Side-chain swaps in a minibinder against riboflavin kinase

The target is riboflavin kinase from Nitrososphaerota.

Target sequence: MSDLKIQHLLTLTQLLSKGAKHNFVPITTSSLGKSINKSQQAASKHLLELEQDGFIERVTSGKNVSVKITAKGYSEMVKLSSVLRTSLDSAPSYVELKGTLVSGMGEGAYYMSLKGYTKQFKEKLGYIPFPGTLNVKLSKKEHIETVSQFYNRDCILINGFSDEKRTYGWVKCFNAQLNNLIDCELVILERTHHDNSVIELISKINIRKTAKLRDGSSLTIKIPIKS

Starting binder sequence: MNPFSNPFMSIEELEEIEDLLEQMIAIIKARIKKLRKAGNSKENREEIAELTELLAQLAATLQAAQQEIARKRARAASQ

A model of the two together, with the target as the first chain:
Amino acid sequence: MSDLKIQHLLTLTQLLSKGAKHNFVPITTSSLGKSINKSQQAASKHLLELEQDGFIERVTSGKNVSVKITAKGYSEMVKLSSVLRTSLDSAPSYVELKGTLVSGMGEGAYYMSLKGYTKQFKEKLGYIPFPGTLNVKLSKKEHIETVSQFYNRDCILINGFSDEKRTYGWVKCFNAQLNNLIDCELVILERTHHDNSVIELISKINIRKTAKLRDGSSLTIKIPIKS
Amino acid sequence: MNPFSNPFMSIEELEEIEDLLEQMIAIIKARIKKLRKAGNSKENREEIAELTELLAQLAATLQAAQQEIARKRARAASQ
């Protein structure tokens, strides 16, 4: 794992372009700021942080300041690029979750039918969901932990809204496929009452009827993580 | 946290990385060109070799990022 921050890569690259790998090179924070399209103050902060972390050295000769990239700094540049490439090459294209079909409390049909949601579902997903959610009890702790990571993932966001009597929370949607056959969406609700081991799916179709599923049926859900 | 250990990299994160890699590659290529014009000293040859190796690594990483972006866009278009 590289300790070098991504935001400092361009600064190091500009220093590298001036020959700073092998020699101390004179710099000003004004010229550096221009070259990285940042303020002088941002460039000064970059240099301070890079020096504090041991990625560059500074020397003063009179009033002039010169900078050299340390062996550590150059090694971390190389390491960060390599780690990124390895992550892109070796990362799985999807997560697989396994669980069983369970009955929910029946509230999904009501919420999925609200106009505040269905208009957005149509615009953003391209369909109005069948009223209801398919509830899946996850069998493995590792799968439950995997689902928790989706909270911070890019998603199709359905905004919350208000009517005369209440406010309704946001809904995060993630493309998914059930049993290698049925396209659906994993939904995460702002105001869920399920424990962490139950996930909810929505679809254009009635999944239970179409796939002839009943409580206890084994389910496999694949969720793309690279698309 | 280290974004490179997270398998859930977003398309926005990938696009930021692509832009960064493109800028780094352009800057390094310009440095190599300047060094070639400056003569064939031992110091210049050594620096060019080091930068060429880094450039190859960045180019491979850029290609991987571009392929992943294309894959994500293609899946989005099929919905």

Nothing here rests on binding measurements; every structure and effect is predicted.

The first step makes two swaps in the binder's second helix, p.Leu51Arg and p.Ala60Asp, and the predicted verdict is a loss. In the starting design, Leu51 rests against target Leu16 and Ala60 grazes target Arg85, whereas the variant cannot be placed reliably on the target. A charge in place of a hydrophobic contact is a plausible cause, but neither swap is tested alone. The starting design remains the parent, the best design so far, on which the next step builds.

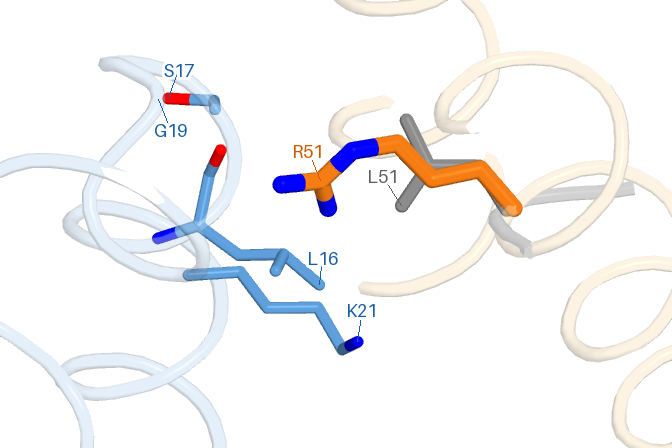
The p.Leu51Arg swap, laid onto the parent's pose, with the old side chain gray, the new one orange and target Leu16, Ser17, Gly19 and Lys21 blue. Dashes in these pictures mark polar contacts in a single prediction; the text goes by what most predictions agree on, which may be fewer bonds.

According to the structural model, p.Arg31Lys, in the first helix, decreases binding to the target. The parent's Arg31 lies against target Ser17 and hydrogen-bonds to its backbone; with lysine, no dependable pose emerges. Both residues are positive, so charge alone seems insufficient here.

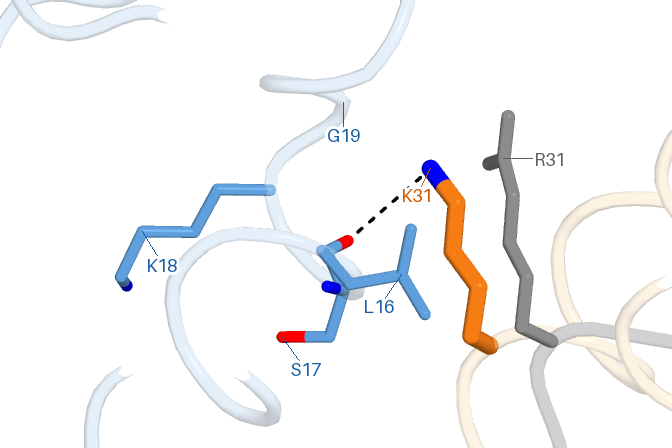
The p.Arg31Lys swap beside target Leu16, Ser17, Lys18 and Gly19.

With p.Lys72Ser, late in the second helix, the binder is expected to bind much more tightly. Lys72 hydrogen-bonds to the backbone of target Lys226 and touches target Ser227, while the serine only brushes target Tyr94. Elsewhere, binder Pro3 gains a contact with target Ile6. Releasing a long, flexible side chain from the target's tail may let the binder settle better, though the contacts hardly explain so large a gain. This variant becomes the parent.

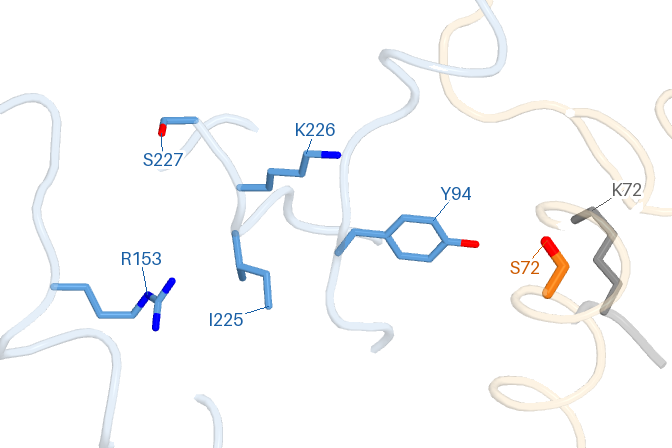
The p.Lys72Ser swap with target Tyr94, Arg153, Ile225, Lys226 and Ser227.

As far as predicted binding goes, pairing p.Pro3Ala in the N-terminal loop with p.Leu54Val in the second helix is highly detrimental. Ala3 lacks the proline's contact with target Ile6, while Val54, like the leucine, lightly touches target Leu16, Tyr74, Met77 and Val78. The binder shifts, and its Leu20 leaves target Leu9. Valine is shorter and less suited to a helix than leucine, but either swap could be responsible.

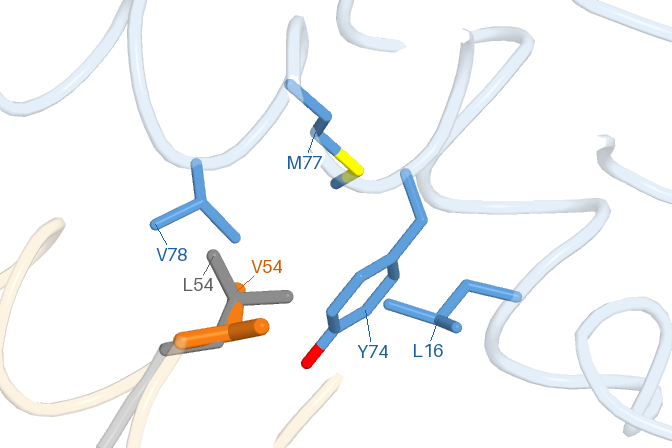
The p.Leu54Val swap facing target Leu16, Tyr74, Met77 and Val78.

The second-helix swaps p.Glu47Gln and p.Ala60Ser are together computed to be very unfavorable for binding. Gln47 stays against target His22, as the glutamate does. Ser60 turns the alanine's simple contact with target Arg85 into hydrogen bonding, but neighboring binder Thr61 loses its hydrogen bond to the backbone of target Ser81. New polar contacts need not bring a net gain; the cost may lie at Thr61 or in the charge removed from position 47.

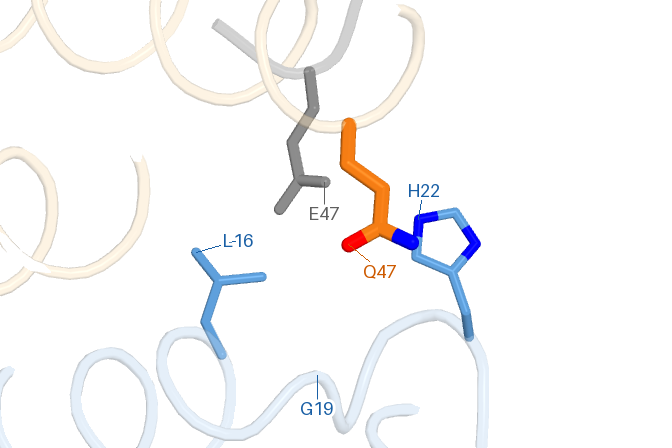
The p.Glu47Gln swap near target Leu16, Gly19 and His22.

In modelled binding, the variant with p.Glu50Asp and p.Arg75Lys, both in the second helix, is impaired. Asp50 keeps the salt bridge to target Lys21, but trades the hydrogen bond to target His22 for a backbone hydrogen bond with target Tyr74. Lys75 gives up the arginine's contact with target Tyr94, and binder Leu51 parts from target Leu16. Both swaps preserve charge while shortening the side chain, which suggests that reach or shape matters at one or both sites.

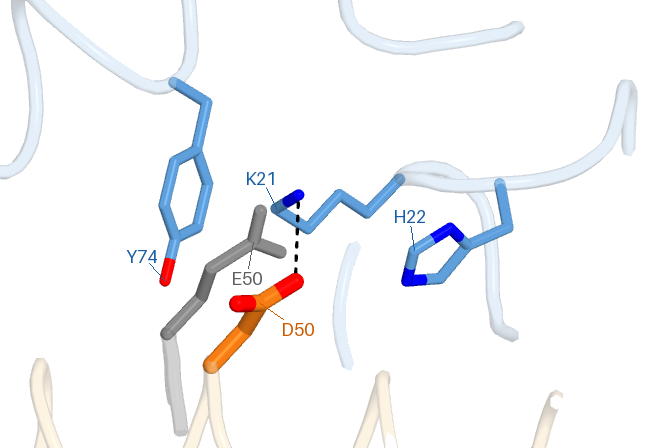
The p.Glu50Asp swap with target Lys21, His22 and Tyr74.

For p.Met1Leu with p.Phe4Pro, in the binder's N-terminal loop, the predicted verdict is a gain. Binder position 1 has no lasting contact before or after. The parent's Phe4 lies against target Met1, Leu80, Val83 and Leu84, whereas Pro4 has no stable partner. Proline may help by restricting the loop's motion, but the contacts do not account for the improvement. Both swaps pass into the new parent.

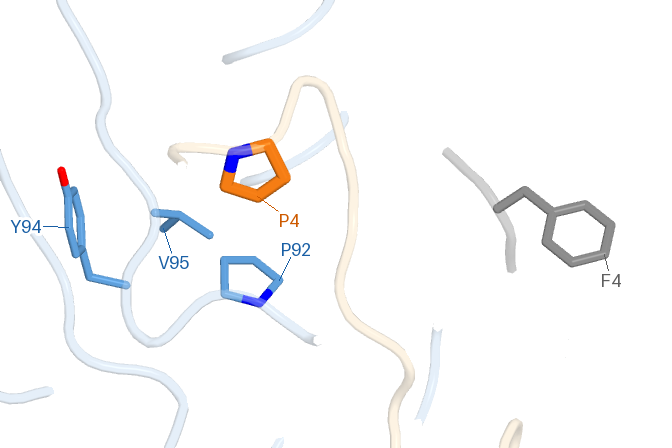
The p.Phe4Pro swap near target Pro92, Tyr94 and Val95, with the old binder laid onto the new pose.

According to the model, p.Ser41Thr leaves binding essentially unaffected. The residue sits in the loop joining the binder's helices, and neither side chain holds a contact with the target. An extra methyl group probably matters little there, and the parent keeps its serine.

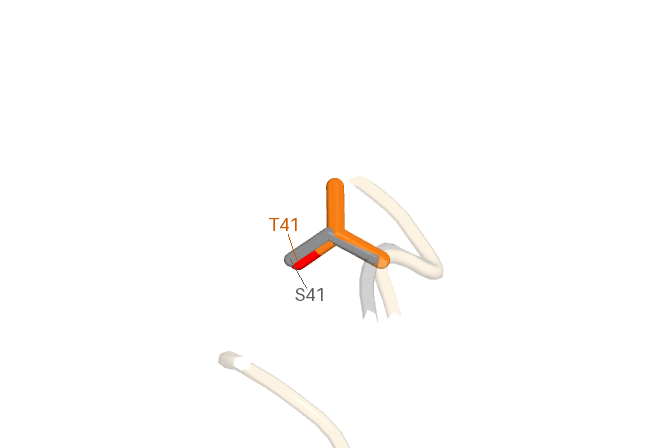
The p.Ser41Thr swap, with the old binder laid onto the new pose and no target residue near enough to draw.

With p.Arg31Met, the binder is expected to bind far less tightly. Methionine touches target Leu16 and Ser17, but cannot supply the arginine's hydrogen bond to the Ser17 backbone. The binder moves: its Ile28 leaves target Thr13, and its Glu50 loses both packing against target Lys21 and the hydrogen bond to target His22, which binder Glu47 picks up. Arginine may therefore help to hold both helices in register.

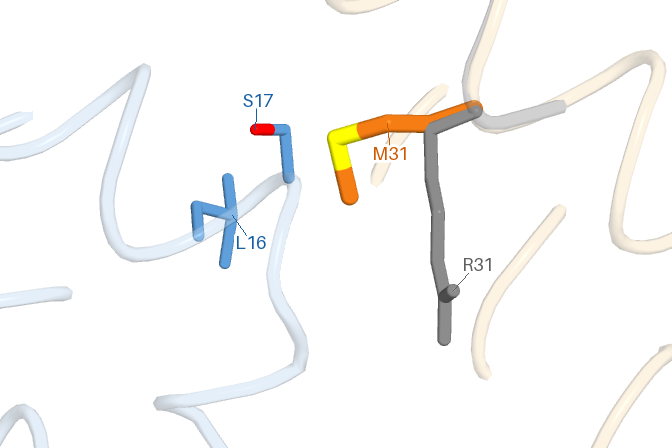
The p.Arg31Met swap beside target Leu16 and Ser17, with the old binder laid onto the new pose.

As far as binding the target goes, p.Ala65Arg is predicted to be severely detrimental. The parent's Ala65, in the second helix, just reaches target Leu88, and the variant yields no trustworthy placement. A long, charged side chain is probably hard to accommodate beside this hydrophobic residue.

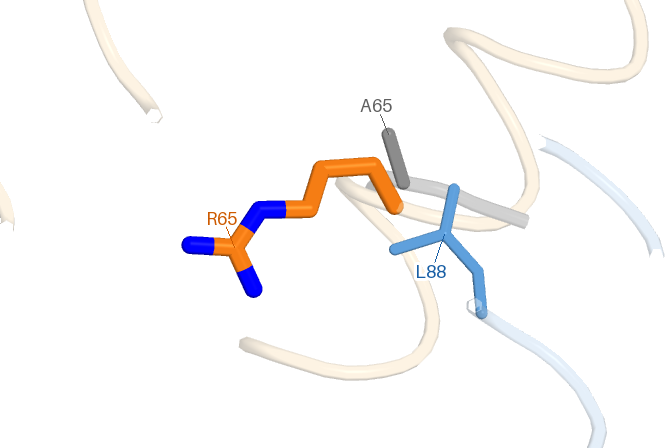
The p.Ala65Arg swap, laid onto the parent's pose, beside target Leu88.

The first-helix swap p.Arg31Gln is strongly unfavorable for computed binding. Like arginine, glutamine touches target Ser17 and hydrogen-bonds to its backbone, so these contacts leave the loss unexplained. Lysine retains the charge, methionine a long flexible chain and glutamine the hydrogen bond, yet each falls short. The position may need arginine's combination of length, charge and hydrogen-bond donors.

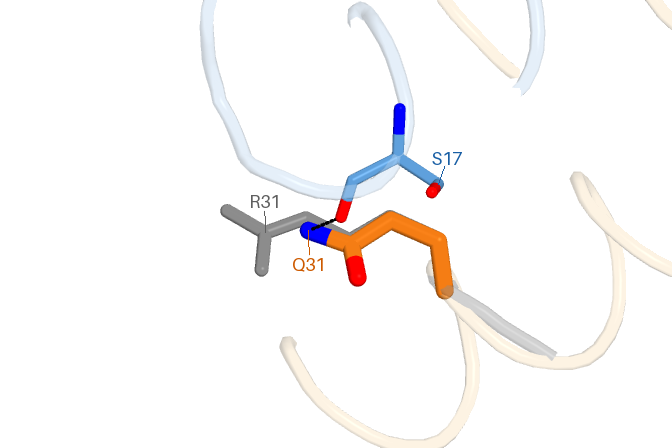
The p.Arg31Gln swap beside target Ser17, with the old binder laid onto the new pose.

In predicted binding, the variant carrying p.Asn6Ser and p.Leu54Asp is greatly impaired. In the parent, loop residue Asn6 skims target Thr146, and Leu54 sits loosely over target Leu16, Tyr74, Met77 and Val78. The variant has no well-defined pose. Burying a carboxylate against that hydrophobic patch would be costly and is the likelier cause, although the loop swap may contribute.

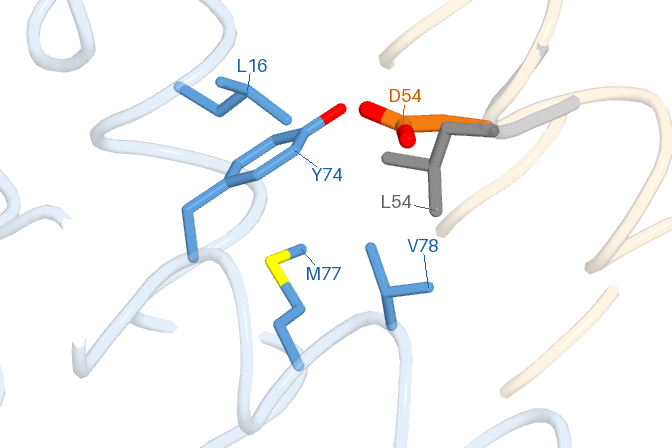
The p.Leu54Asp swap, laid onto the parent's pose, facing target Leu16, Tyr74, Met77 and Val78.

The next step combines p.Gln23Met in the first helix with p.Glu47Asn in the second, and the computed verdict is a heavy loss. The parent's Gln23 meets target Leu10 and its Glu47 meets target His22; the variant's placement is too uncertain to assign contacts. Both steps that replace Glu47 with a neutral amide fare badly, hinting that its charge is useful, but each includes another swap.

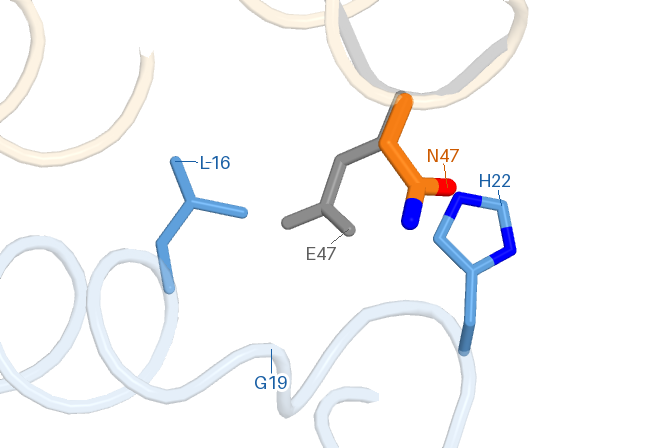
The p.Glu47Asn swap, laid onto the parent's pose, near target Leu16, Gly19 and His22.

According to the structural model, p.Glu50Arg with p.Glu68Ala, both in the second helix, sharply decreases binding. Arg50 still hydrogen-bonds to target His22, but puts a positive charge beside target Lys21, where glutamate forms a salt bridge. Position 68 remains at the fringe of target Leu88. The pose changes, bringing binder Phe8 against target Tyr94 and binder Ala60 against target Arg85. Repulsion from Lys21 is the most natural explanation, though it is not isolated.

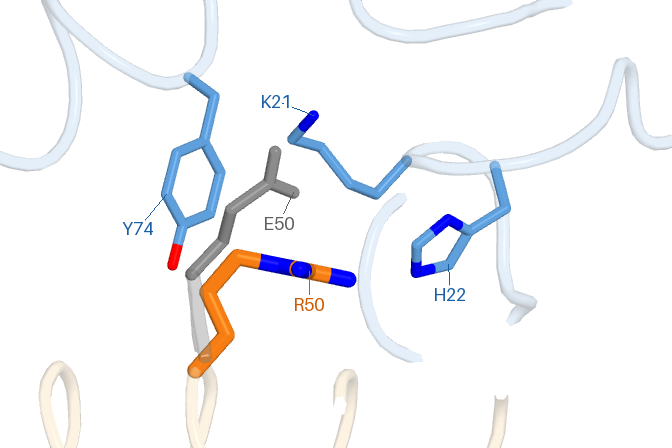
The p.Glu50Arg swap with target Lys21, His22 and Tyr74.

With p.Glu12Met and p.Leu20Arg in the first helix, the binder is expected to bind less tightly. Glu12 has no regular partner, and Met12 only grazes target Leu181. Leu20 nestles against target Leu9 and Leu10, whereas Arg20 lies against target Ile6 and hydrogen-bonds to its backbone. The binder shifts, and its Leu1 meets target Leu80 and Leu84. These additions apparently fail to repay the lost packing among leucines.

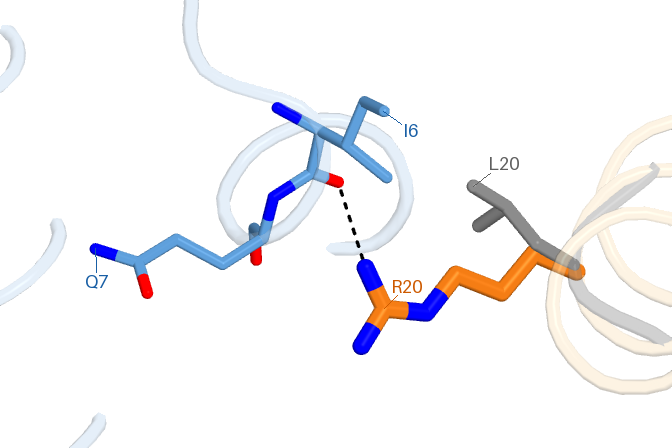
The p.Leu20Arg swap near target Ile6 and Gln7, with the old binder laid onto the new pose.

As far as modelled binding goes, p.Met9Trp in the N-terminal loop with p.Ile27Leu in the first helix is beneficial. Where Met9 scarcely reaches target Leu88, Trp9 rests against it and hydrogen-bonds to target Ser87, as suits a broad ring bearing an NH group. Leu27 keeps the isoleucine's contacts with target Thr13 and Gln14 and extends to target Ser17, perhaps because it branches farther from the backbone. Either swap or both may supply the gain, and both are kept.

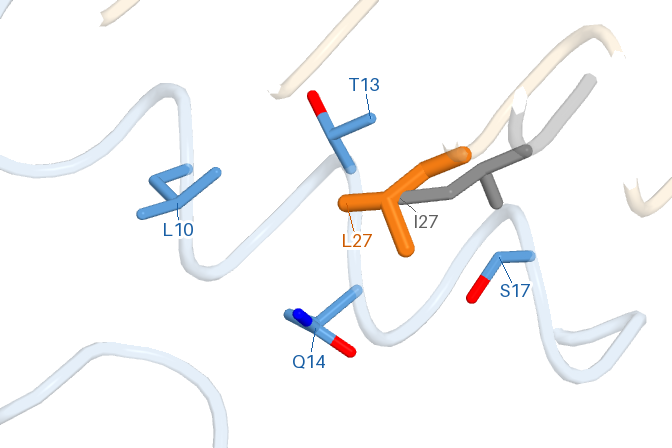
The p.Ile27Leu swap with target Leu10, Thr13, Gln14 and Ser17.

The best design overall thus carries p.Met1Leu, p.Phe4Pro, p.Met9Trp, p.Ile27Leu and p.Lys72Ser. It is predicted to bind far better than the starting design, through a confidently modelled interface.

Final binder sequence: LNPPSNPFWSIEELEEIEDLLEQMIALIKARIKKLRKAGNSKENREEIAELTELLAQLAATLQAAQQEIARSRARAASQ

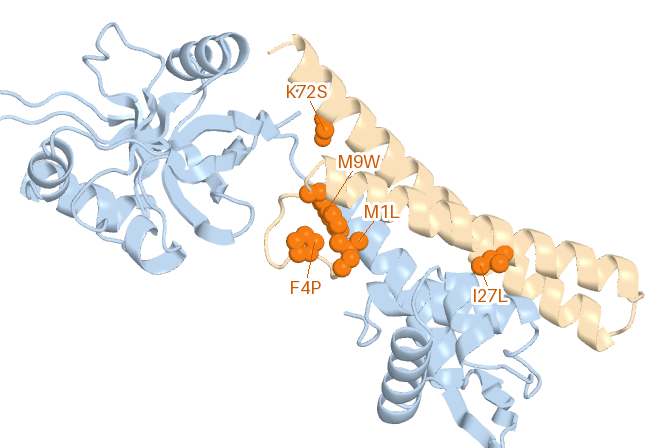
The whole final complex, with the target pale blue, the binder pale orange and the side chains that differ from the start as orange spheres.

Against this target, the predictions favor a mostly hydrophobic face with polar edges. On the binder's first helix, Leu20, Gln23, Met24, Leu27 and Ile28 cover the target helix from Leu9 to Ser17, and arginine is preferred at position 31, although in the final model it touches target Ser17 without the hydrogen bond. On the second helix, nonpolar Leu51 and Leu54 meet target Leu16 and Tyr74, and Glu47 and Glu50 face target His22, with Glu50 also pairing with target Lys21. Binder Thr61 hydrogen-bonds to target Ser81, and binder Ala64 and Trp9 cover target Leu88.

The predictions also favor serine over lysine at binder position 72, the only gain traced to a single swap; Trp9 with Leu27, and Leu1 with Pro4, are supported only as pairs. They disfavor lysine, methionine or glutamine at 31 and arginine at 65. With the caution due to paired swaps, they also argue against charges at the binder's hydrophobic positions 20, 51 and 54, against neutralizing Glu47, and against shortening Glu50 or reversing its charge.